# Designing a minibinder against a DUF7832 domain

The surface this binder covers, on a DUF7832 domain-containing protein from Pseudomonadota, is built from helices, strands and a connecting loop. It is rich in acidic side chains, with isoleucines, lysines and aromatic rings among them. All structures and binding outcomes here are computational predictions, and none is an experimental measurement.

Target sequence: MAIDRMDWHYGSDGFPDDVPEENAGVHIGFFLTWAFEQGLAGDIHTEEEPEAIAQLLRREITGVEFLIKYCDEKLWGEDFNETGEAFAVDYYQEDNGNFARQYAHYLQDFNDTFSEYADYRVPDTWEHYDRIKALLNQRFSQWQQWKQAV

Starting 68-residue binder: FEENLQEIRRRTADPASKKAGLFLLARFRLYKYNAKTAKDPEVKASYEFLRDLVYAIMLAYHPEHIDQ

Predicted structure:
């Protein structure tokens, strides 16, 4: 079961005619990049393409480029380790789940952070990634505390 | 091409294993991308063959990785 897919976006009626299809992946790529910087990458990536992870962490490629080349333009639970998958389910996939209703869901946080841009027009740059990174750190910390409170 | 074939044979010696499943999925994704982006027709055909080979093994032993 995919958490998100680029083709859900560039295949939708709301996707602009004047942007490249890879713009559908910017929000996905930022989340993927953040997760991999936190050590949340799944074994499929750490064991089979460690140099590609290293390139991403050195900022030699973007999360969108990784997503396209190594993830078939899709984000799956298998792309993360157990902790990363659980967080992605609660914060990203379940946009009306218990964590999302109590704190936030990822796509709302993305849209709020980049409110000066219309949908699918956020540039795939490290400057823009750095704008959301601190919030993602905060949400992960909140999620870890929330999981412990059960 | 031949190096990739030998690697597939080596890494799928136990094709039902979890390690083989992850290898197959990772290589399917990569070969699909390389087939899509290759400009040389012979290179493109090689990656299409490799993509289809790992997909067939994955379908037989790891259907949980197949996107339906």
């Amino acid at each position: 079961m995919a958490i998100d897919r680029m083709d859900w976006h560039y295949g939708s009626d709301g996707f602009p005619d004047d942007v490249p299809e890879e713009n559908a992946g910017v929000h996905i790529g930022f989340f993927l990049t953040w997760a991999f910087e936190q050590g949340l990458a799944g074994d499929i990536h750490t064991e089979e393409e460690p140099e590609a992870i290293a390139q991403l962490l050195r900022r030699e490629i973007t999360g969108v480029e990784f997503l396209i080349k190594y993830c078939d333009e899709k984000l799956w639970g298998e792309d993360f380790n157990e902790t990363g998958e659980a967080f992605a389910v609660d914060y990203y996939q379940e946009d009306n789940g218990n964590f999302a209703r109590q704190y936030a869901h990822y796509l709302q946080d993305f849209n709020d952070t980049f409110s000066e841009y219309a949908d699918y027009r956020v540039p795939d740059t490290w400057e823009h990634y750095d704008r959301i990174k601190a919030l993602l750190n905060q949400r992960f910390s909140q999620w870890q505390q929330w999981k412990q409170a059960v | 091409f031949e190096e990739n074939l030998q690697e597939i044979r080596r890494r799928t010696a136990d094709p039902a294993s979890k390690k083989a499943g992850l290898f197959l999925l990772a290589r399917f994704r990569l070969y699909k991308y390389n087939a899509k982006t290759a400009k040389d027709p012979e290179v493109k055909a090689s990656y299409e063959f490799l993509r289809d080979l790992v997909y067939a093994i994955m379908l037989a032993y790891h259907p949980e990785h197949i996107d339906q």

The binder's second helix makes most of the initial contacts. Its L22, F23, L25 and A26 lie over target D43, I44 and E48, while L30 and Y33 cover target I68, K69 and Y70. Binder R11, R29, K32 and K36 form salt bridges with target E48, D79, D72 and E73, respectively. Binder D67, in a loop near the chain's end, pairs with target R5.

Each variant is made from, and compared with, the best design so far, called the template. Substitutions always refer to the binder.

## L30F and Y33L

The L30F/Y33L variant is predicted to bind far less strongly than the template. In the template, binder L30 rests against target K69 and Y70, and Y33 against target I68 and K69. The variant has no reliable bound pose. Adding a ring at one position and removing one a turn away may spoil the fit, though either substitution could be responsible.

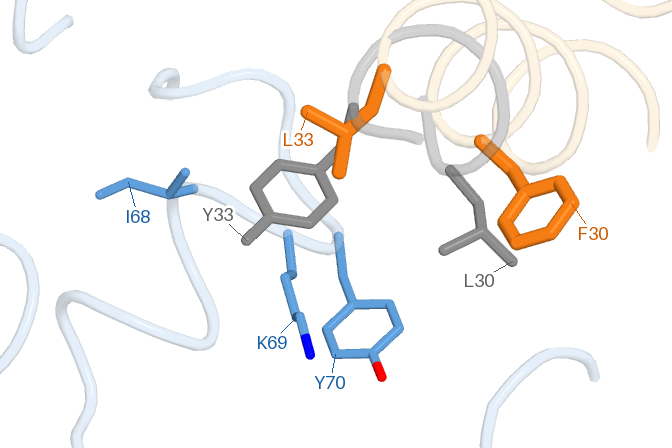
L30F and Y33L near target I68, K69 and Y70, with old side chains gray, new ones orange and target residues blue. The close-ups each come from a single predicted structure, whose polar contacts are dashed; the text goes by what most predictions agree on, which may be fewer bonds.

## A26K and K32E

Introducing A26K and K32E is expected to lower binding sharply, and no trustworthy pose emerges. Binder A26 sits against target I44 and E48, where lysine may not fit. K32E reverses the charge facing target D72, potentially turning attraction into repulsion.

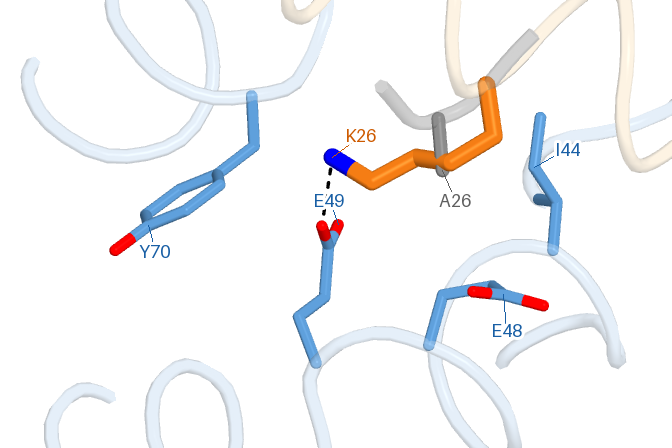
A26K beside target I44, E48, E49 and Y70.

## R29F and K32Q

The R29F/K32Q pair falls far short of the template in predicted binding. Binder R29 lies along target Y70 and C71 and pairs with D79, while binder K32 pairs with target D72. Neither neutral replacement can form a salt bridge, which may explain why the variant cannot be placed with confidence.

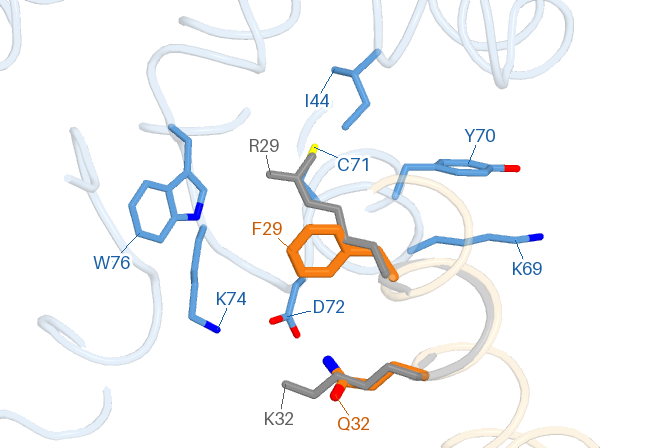
R29F and K32Q, laid onto the template's pose, near target Y70, C71, D72 and K74.

## F23Y and L30D

The F23Y/L30D variant appears, in the prediction, to bind less strongly than the template. Tyrosine only grazes target E48, where phenylalanine made firm contact. Aspartate, short and charged, gives up leucine's hold on target K69 and Y70. New contacts from binder L22 to target I44 and E78, and a hydrogen bond from binder H65 to E78, apparently do not compensate.

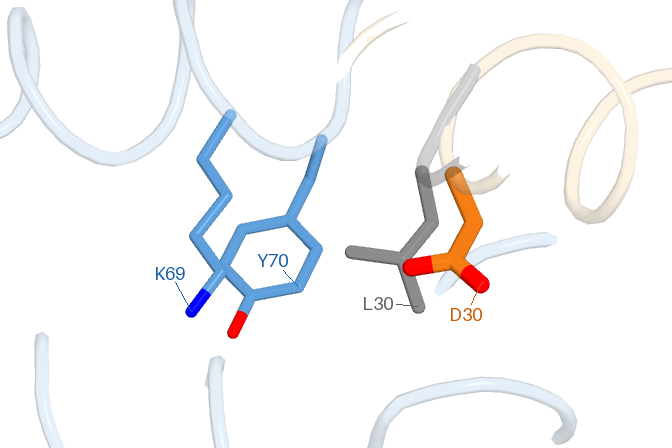
L30D beside target K69 and Y70.

## F23L and L30M

Introducing F23L and L30M is predicted to weaken binding greatly. Binder L23 still meets target E48, but M30 keeps only target Y70 and loses K69. Binder D67 also leaves target W76. Flexible methionine may fill this site less well than branched leucine, although the smaller side chain at 23 could contribute.

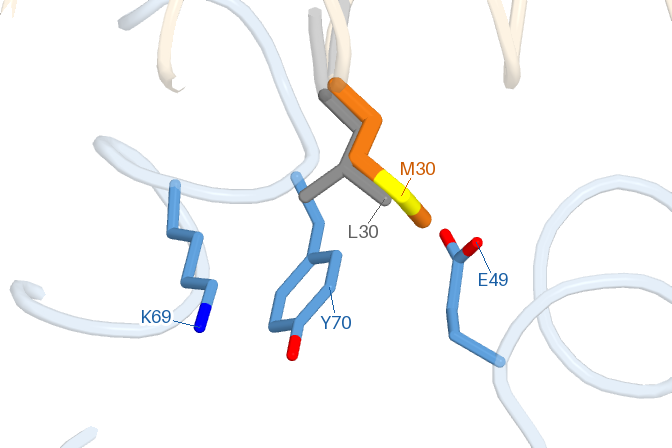
L30M near target E49, K69 and Y70.

## K32M and Y33W

With K32M and Y33W, computed binding lands well below the template's. Binder W33 contacts target I68 and K69, just as tyrosine does. M32 still touches target D72 but forms no salt bridge. Losing that attraction may outweigh relief from the nearby positive charge of target K74, though the bulkier tryptophan may also carry a cost.

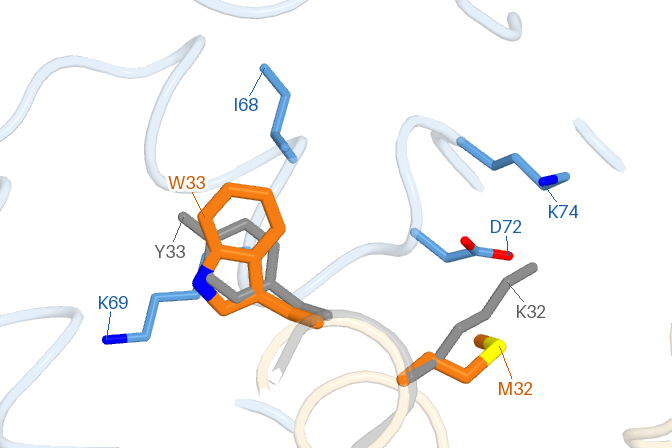
K32M and Y33W near target I68, K69, D72 and K74.

## E2D and H65Y

The E2D/H65Y variant is predicted to bind more strongly than the template. Position 2, in the first helix, makes no lasting contact with either side chain. In the terminal loop, binder H65 only brushes target E78, whereas Y65 settles against both W76 and E78. Binder L22 gains target I44, while D67 loses W76.

Tyrosine's longer aromatic side chain suits a tryptophan neighbour and is the likelier cause, but neither substitution is tested alone. Both are carried into the new template.

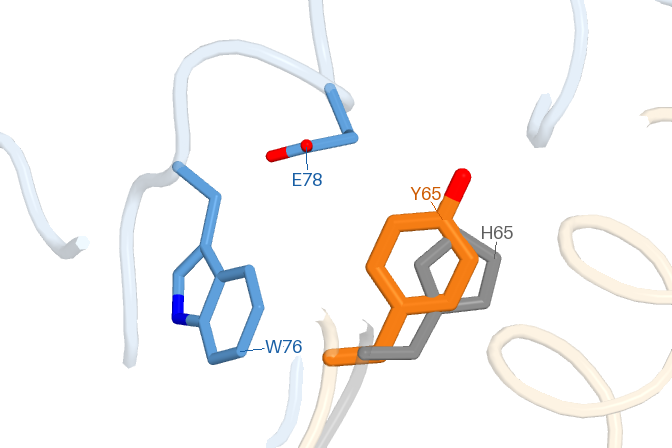
H65Y beside target W76 and E78.

## R11K and L22M

Introducing R11K and L22M is expected to leave binding about unchanged. Binder K11 preserves the first helix's salt bridge to target E48. M22 keeps leucine's contact with target I44 and adds D43. Each substitution conserves the original chemistry, which probably explains the tolerance. The template stays as it is.

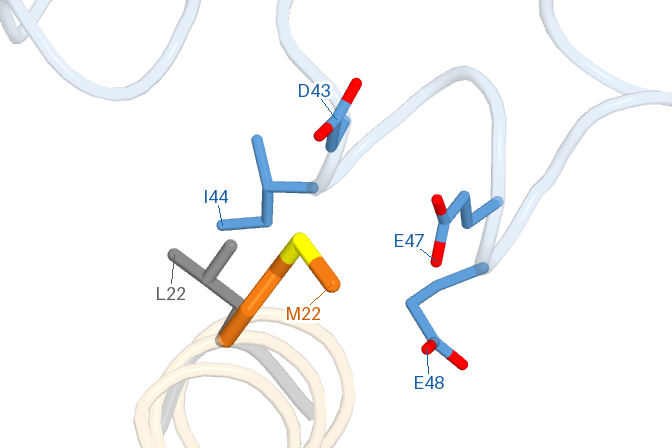
L22M near target D43, I44, E47 and E48.

## R29F and K36I

The R29F/K36I pair trails the template by a wide margin in predicted binding. The salt bridges from binder R29 to target D79 and from K36 to target E73 disappear, and the binder adopts a different pose. F29 now meets target W8, while I36 touches target D95, H105 and L107 and makes a backbone hydrogen bond to Q108. The move suggests that one or both charges help locate the helix.

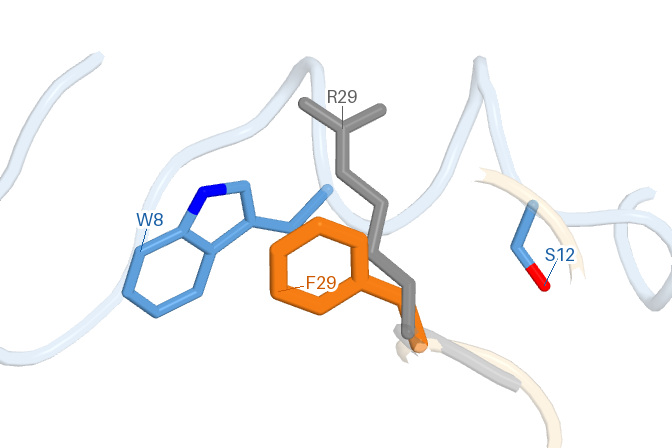
R29F near target W8 and S12, with the old binder laid onto the new pose.

## R11H and L30M

The R11H/L30M variant is modelled as binding far less strongly than the template. Histidine, shorter than arginine and mostly uncharged, loses the salt bridge to target E48. Binder M30 only skims target K69 and Y70. Methionine again makes poorer contact than leucine, though either loss could drive the result.

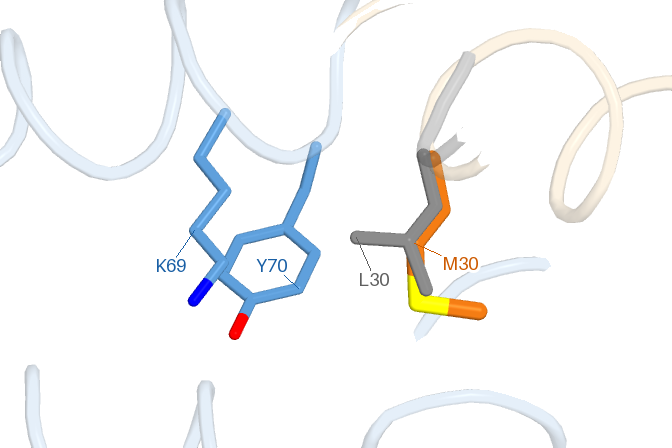
L30M beside target K69 and Y70.

## R11E and Y33P

Introducing R11E and Y33P is predicted to reduce binding steeply. Binder E11 carries the same charge as target E48 and no longer engages it. P33 retains target K69 but loses I68. Proline cannot donate a backbone hydrogen bond and may distort the helix, consistent with binder L30 losing target K69 and binder K36 losing its bridge to E73. Binder L25 does gain target W76.

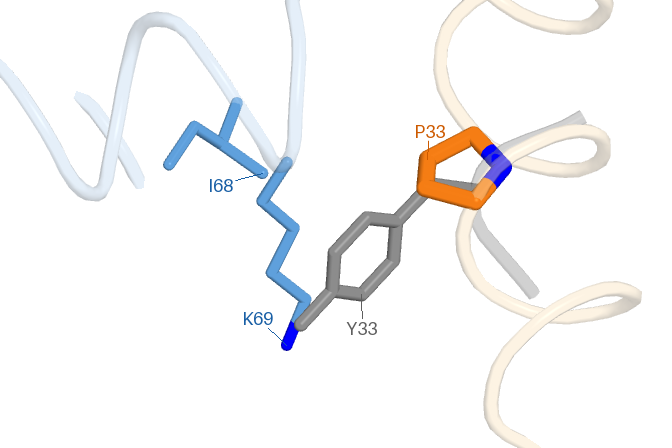
Y33P beside target I68 and K69.

## L5F and A20V

The L5F/A20V pair outperforms the template in predicted binding. Neither position, in the first and second helices respectively, holds a contact with the target before or after. Elsewhere, binder L22 gains target E78 and L25 gains target W76. The larger hydrophobic side chains may adjust how the binder's helices sit together, an indirect effect that cannot be assigned to either alone. Both join the template.

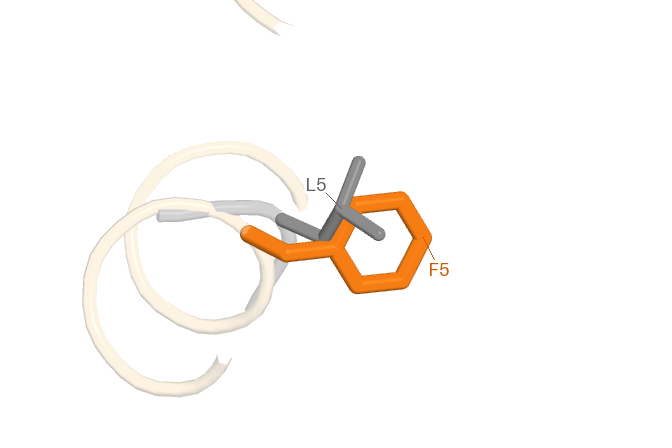
L5F, with no target residue close enough to draw.

## Q6E and A16I

The Q6E/A16I variant seems, by prediction, to bind less strongly than the template. Both positions stay clear of the target, yet binder R11 loses its bridge to target E48 and Y65 loses target W76. Position 16 lies in the loop between the first two helices, where a bulky, branched isoleucine might shift their arrangement.

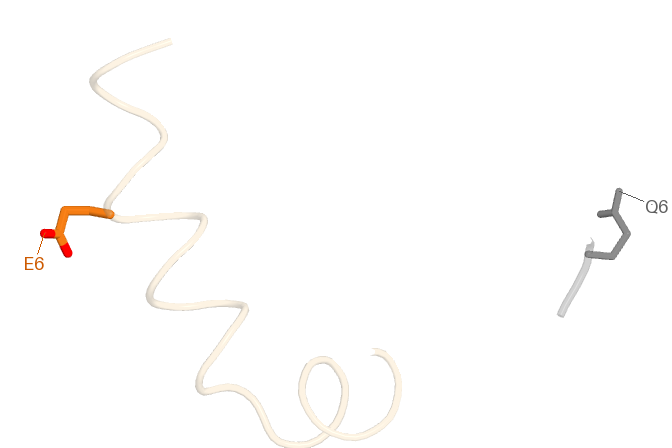
Q6E, with the old binder laid onto the new pose and no target residue close enough to draw.

## N4D and Q6E

Introducing N4D and Q6E is expected to leave binding essentially intact. These first-helix positions have no persistent target contact as either amides or acids. Q6E is tolerated here, which points toward A16I in the previous variant without proving it. Neither substitution is kept.

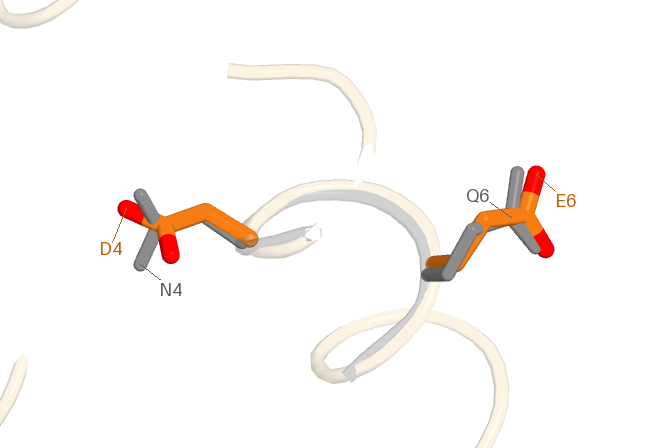
N4D and Q6E, with no target residue close enough to draw.

## A16I and G21R

The A16I/G21R pair ranks far beneath the template in computed binding. Neither site engages the target, before or after. However, binder L25 and Y65 both lose target W76, and binder D67 loses its bridge to target R5. Binder R27 gains a bridge to target E48 and Q68 reaches W76, apparently without making up the difference. Arginine may need room in the second helix that glycine does not.

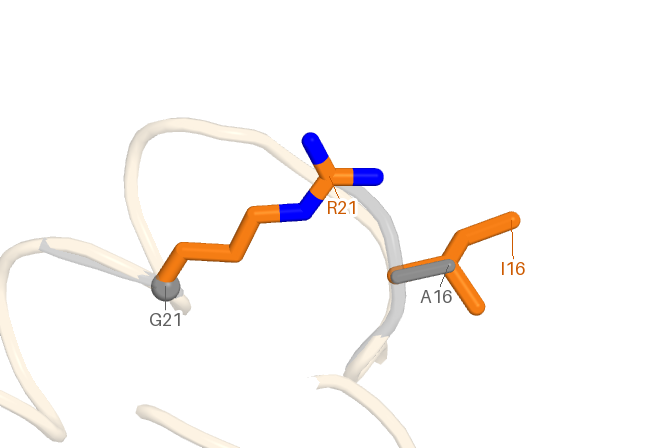
A16I and G21R, with no target residue close enough to draw.

## F1M and G21R

The F1M/G21R variant is predicted to bind less strongly than the template. Neither the N-terminal residue nor position 21 settles on the target in either design. Binder L25 and Y65 again lose target W76, and L22 loses target E78, although Y65 gains a hydrogen bond to E78. The repeated loss at W76 suggests a disturbance from G21R.

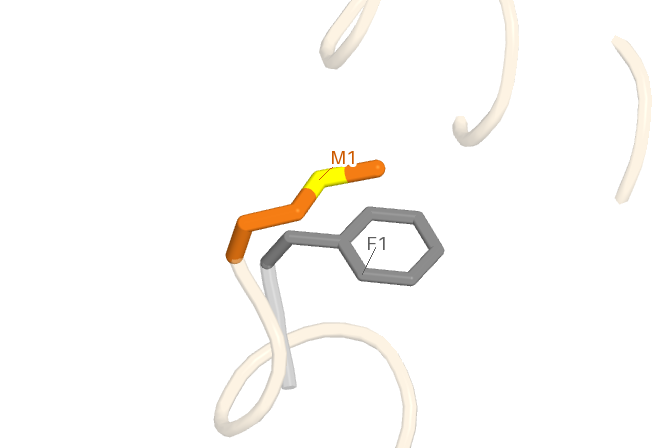
F1M, with no target residue close enough to draw.

## G21R and N34H

Introducing G21R and N34H is expected to lower binding substantially. Binder H34, like the asparagine it replaces, only brushes target K69, and R21 now grazes target E78. Binder L22 trades target E78 for D43, and L25 and Y65 once more leave W76. Every G21R variant shares this last change, so arginine probably disrupts that patch, with its partner substitution perhaps affecting the severity.

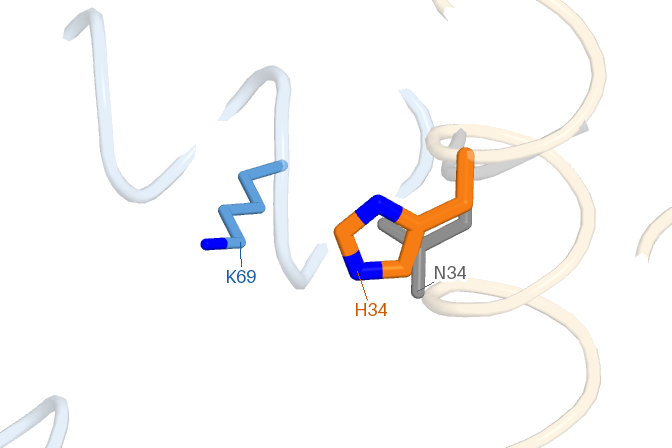
N34H beside target K69.

## R11K and K19F

The R11K/K19F pair underperforms the template in predicted binding. Binder K11 keeps the bridge to target E48. At position 19, early in the second helix, lysine lightly touches target E47, and phenylalanine lightly touches E47 and E48. Since R11K is tolerated alongside L22M, K19F is the likelier cause: it removes a positive charge near two glutamates and offers little packing in return.

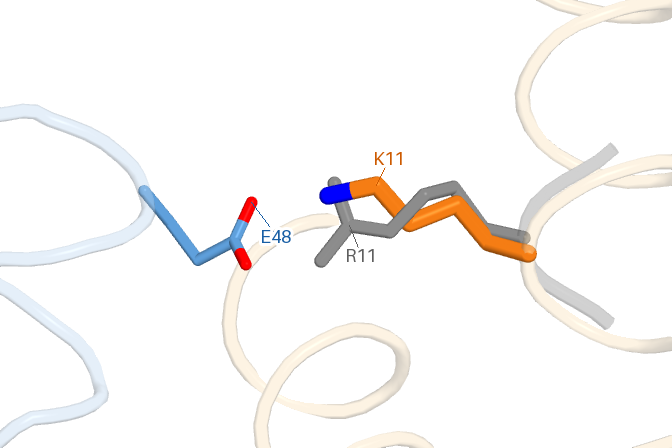
R11K beside target E48.

## The final design

The best design overall carries E2D, L5F, A20V and H65Y. Its predicted binding is far better than the starting design's, and its interface is modelled with confidence. Of these substitutions, only H65Y directly engages the target.

Final sequence: FDENFQEIRRRTADPASKKVGLFLLARFRLYKYNAKTAKDPEVKASYEFLRDLVYAIMLAYHPEYIDQ

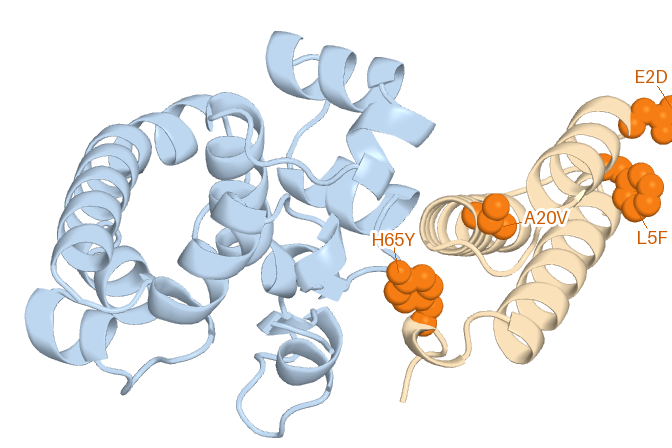
The final complex, with the target pale blue, the binder pale orange and side chains that differ from the start shown as orange spheres.

## What this target wants from a binder

The predictions favor long, positively charged side chains facing the target's acids: arginine or lysine at binder position 11 for E48, R29 for D79, K32 for D72 and K36 for E73. Every variant that removes one of these charges fares much worse, although each also carries a second substitution. Binder D67 supplies the opposite charge to target R5 and K74.

Between the charges, the predictions favor closely fitting hydrophobic and aromatic side chains. Binder L22, L25 and the small A26 cover target I44, and F23 lies against target E48. Binder L30 and Y33 cover target I68, K69 and Y70, and no variant replacing either matches its template. Binder Y65 and L25 meet target W76, while Y65 and L22 meet target E78.

Away from the interface, the models favor F5 and V20 as a pair and tolerate acids at 4 and 6. They argue against acids facing acids, proline within the binding helix, and bulky replacements at 16, 19, 21 and 26. Even a residue that never touches the target may matter through how it positions those that do.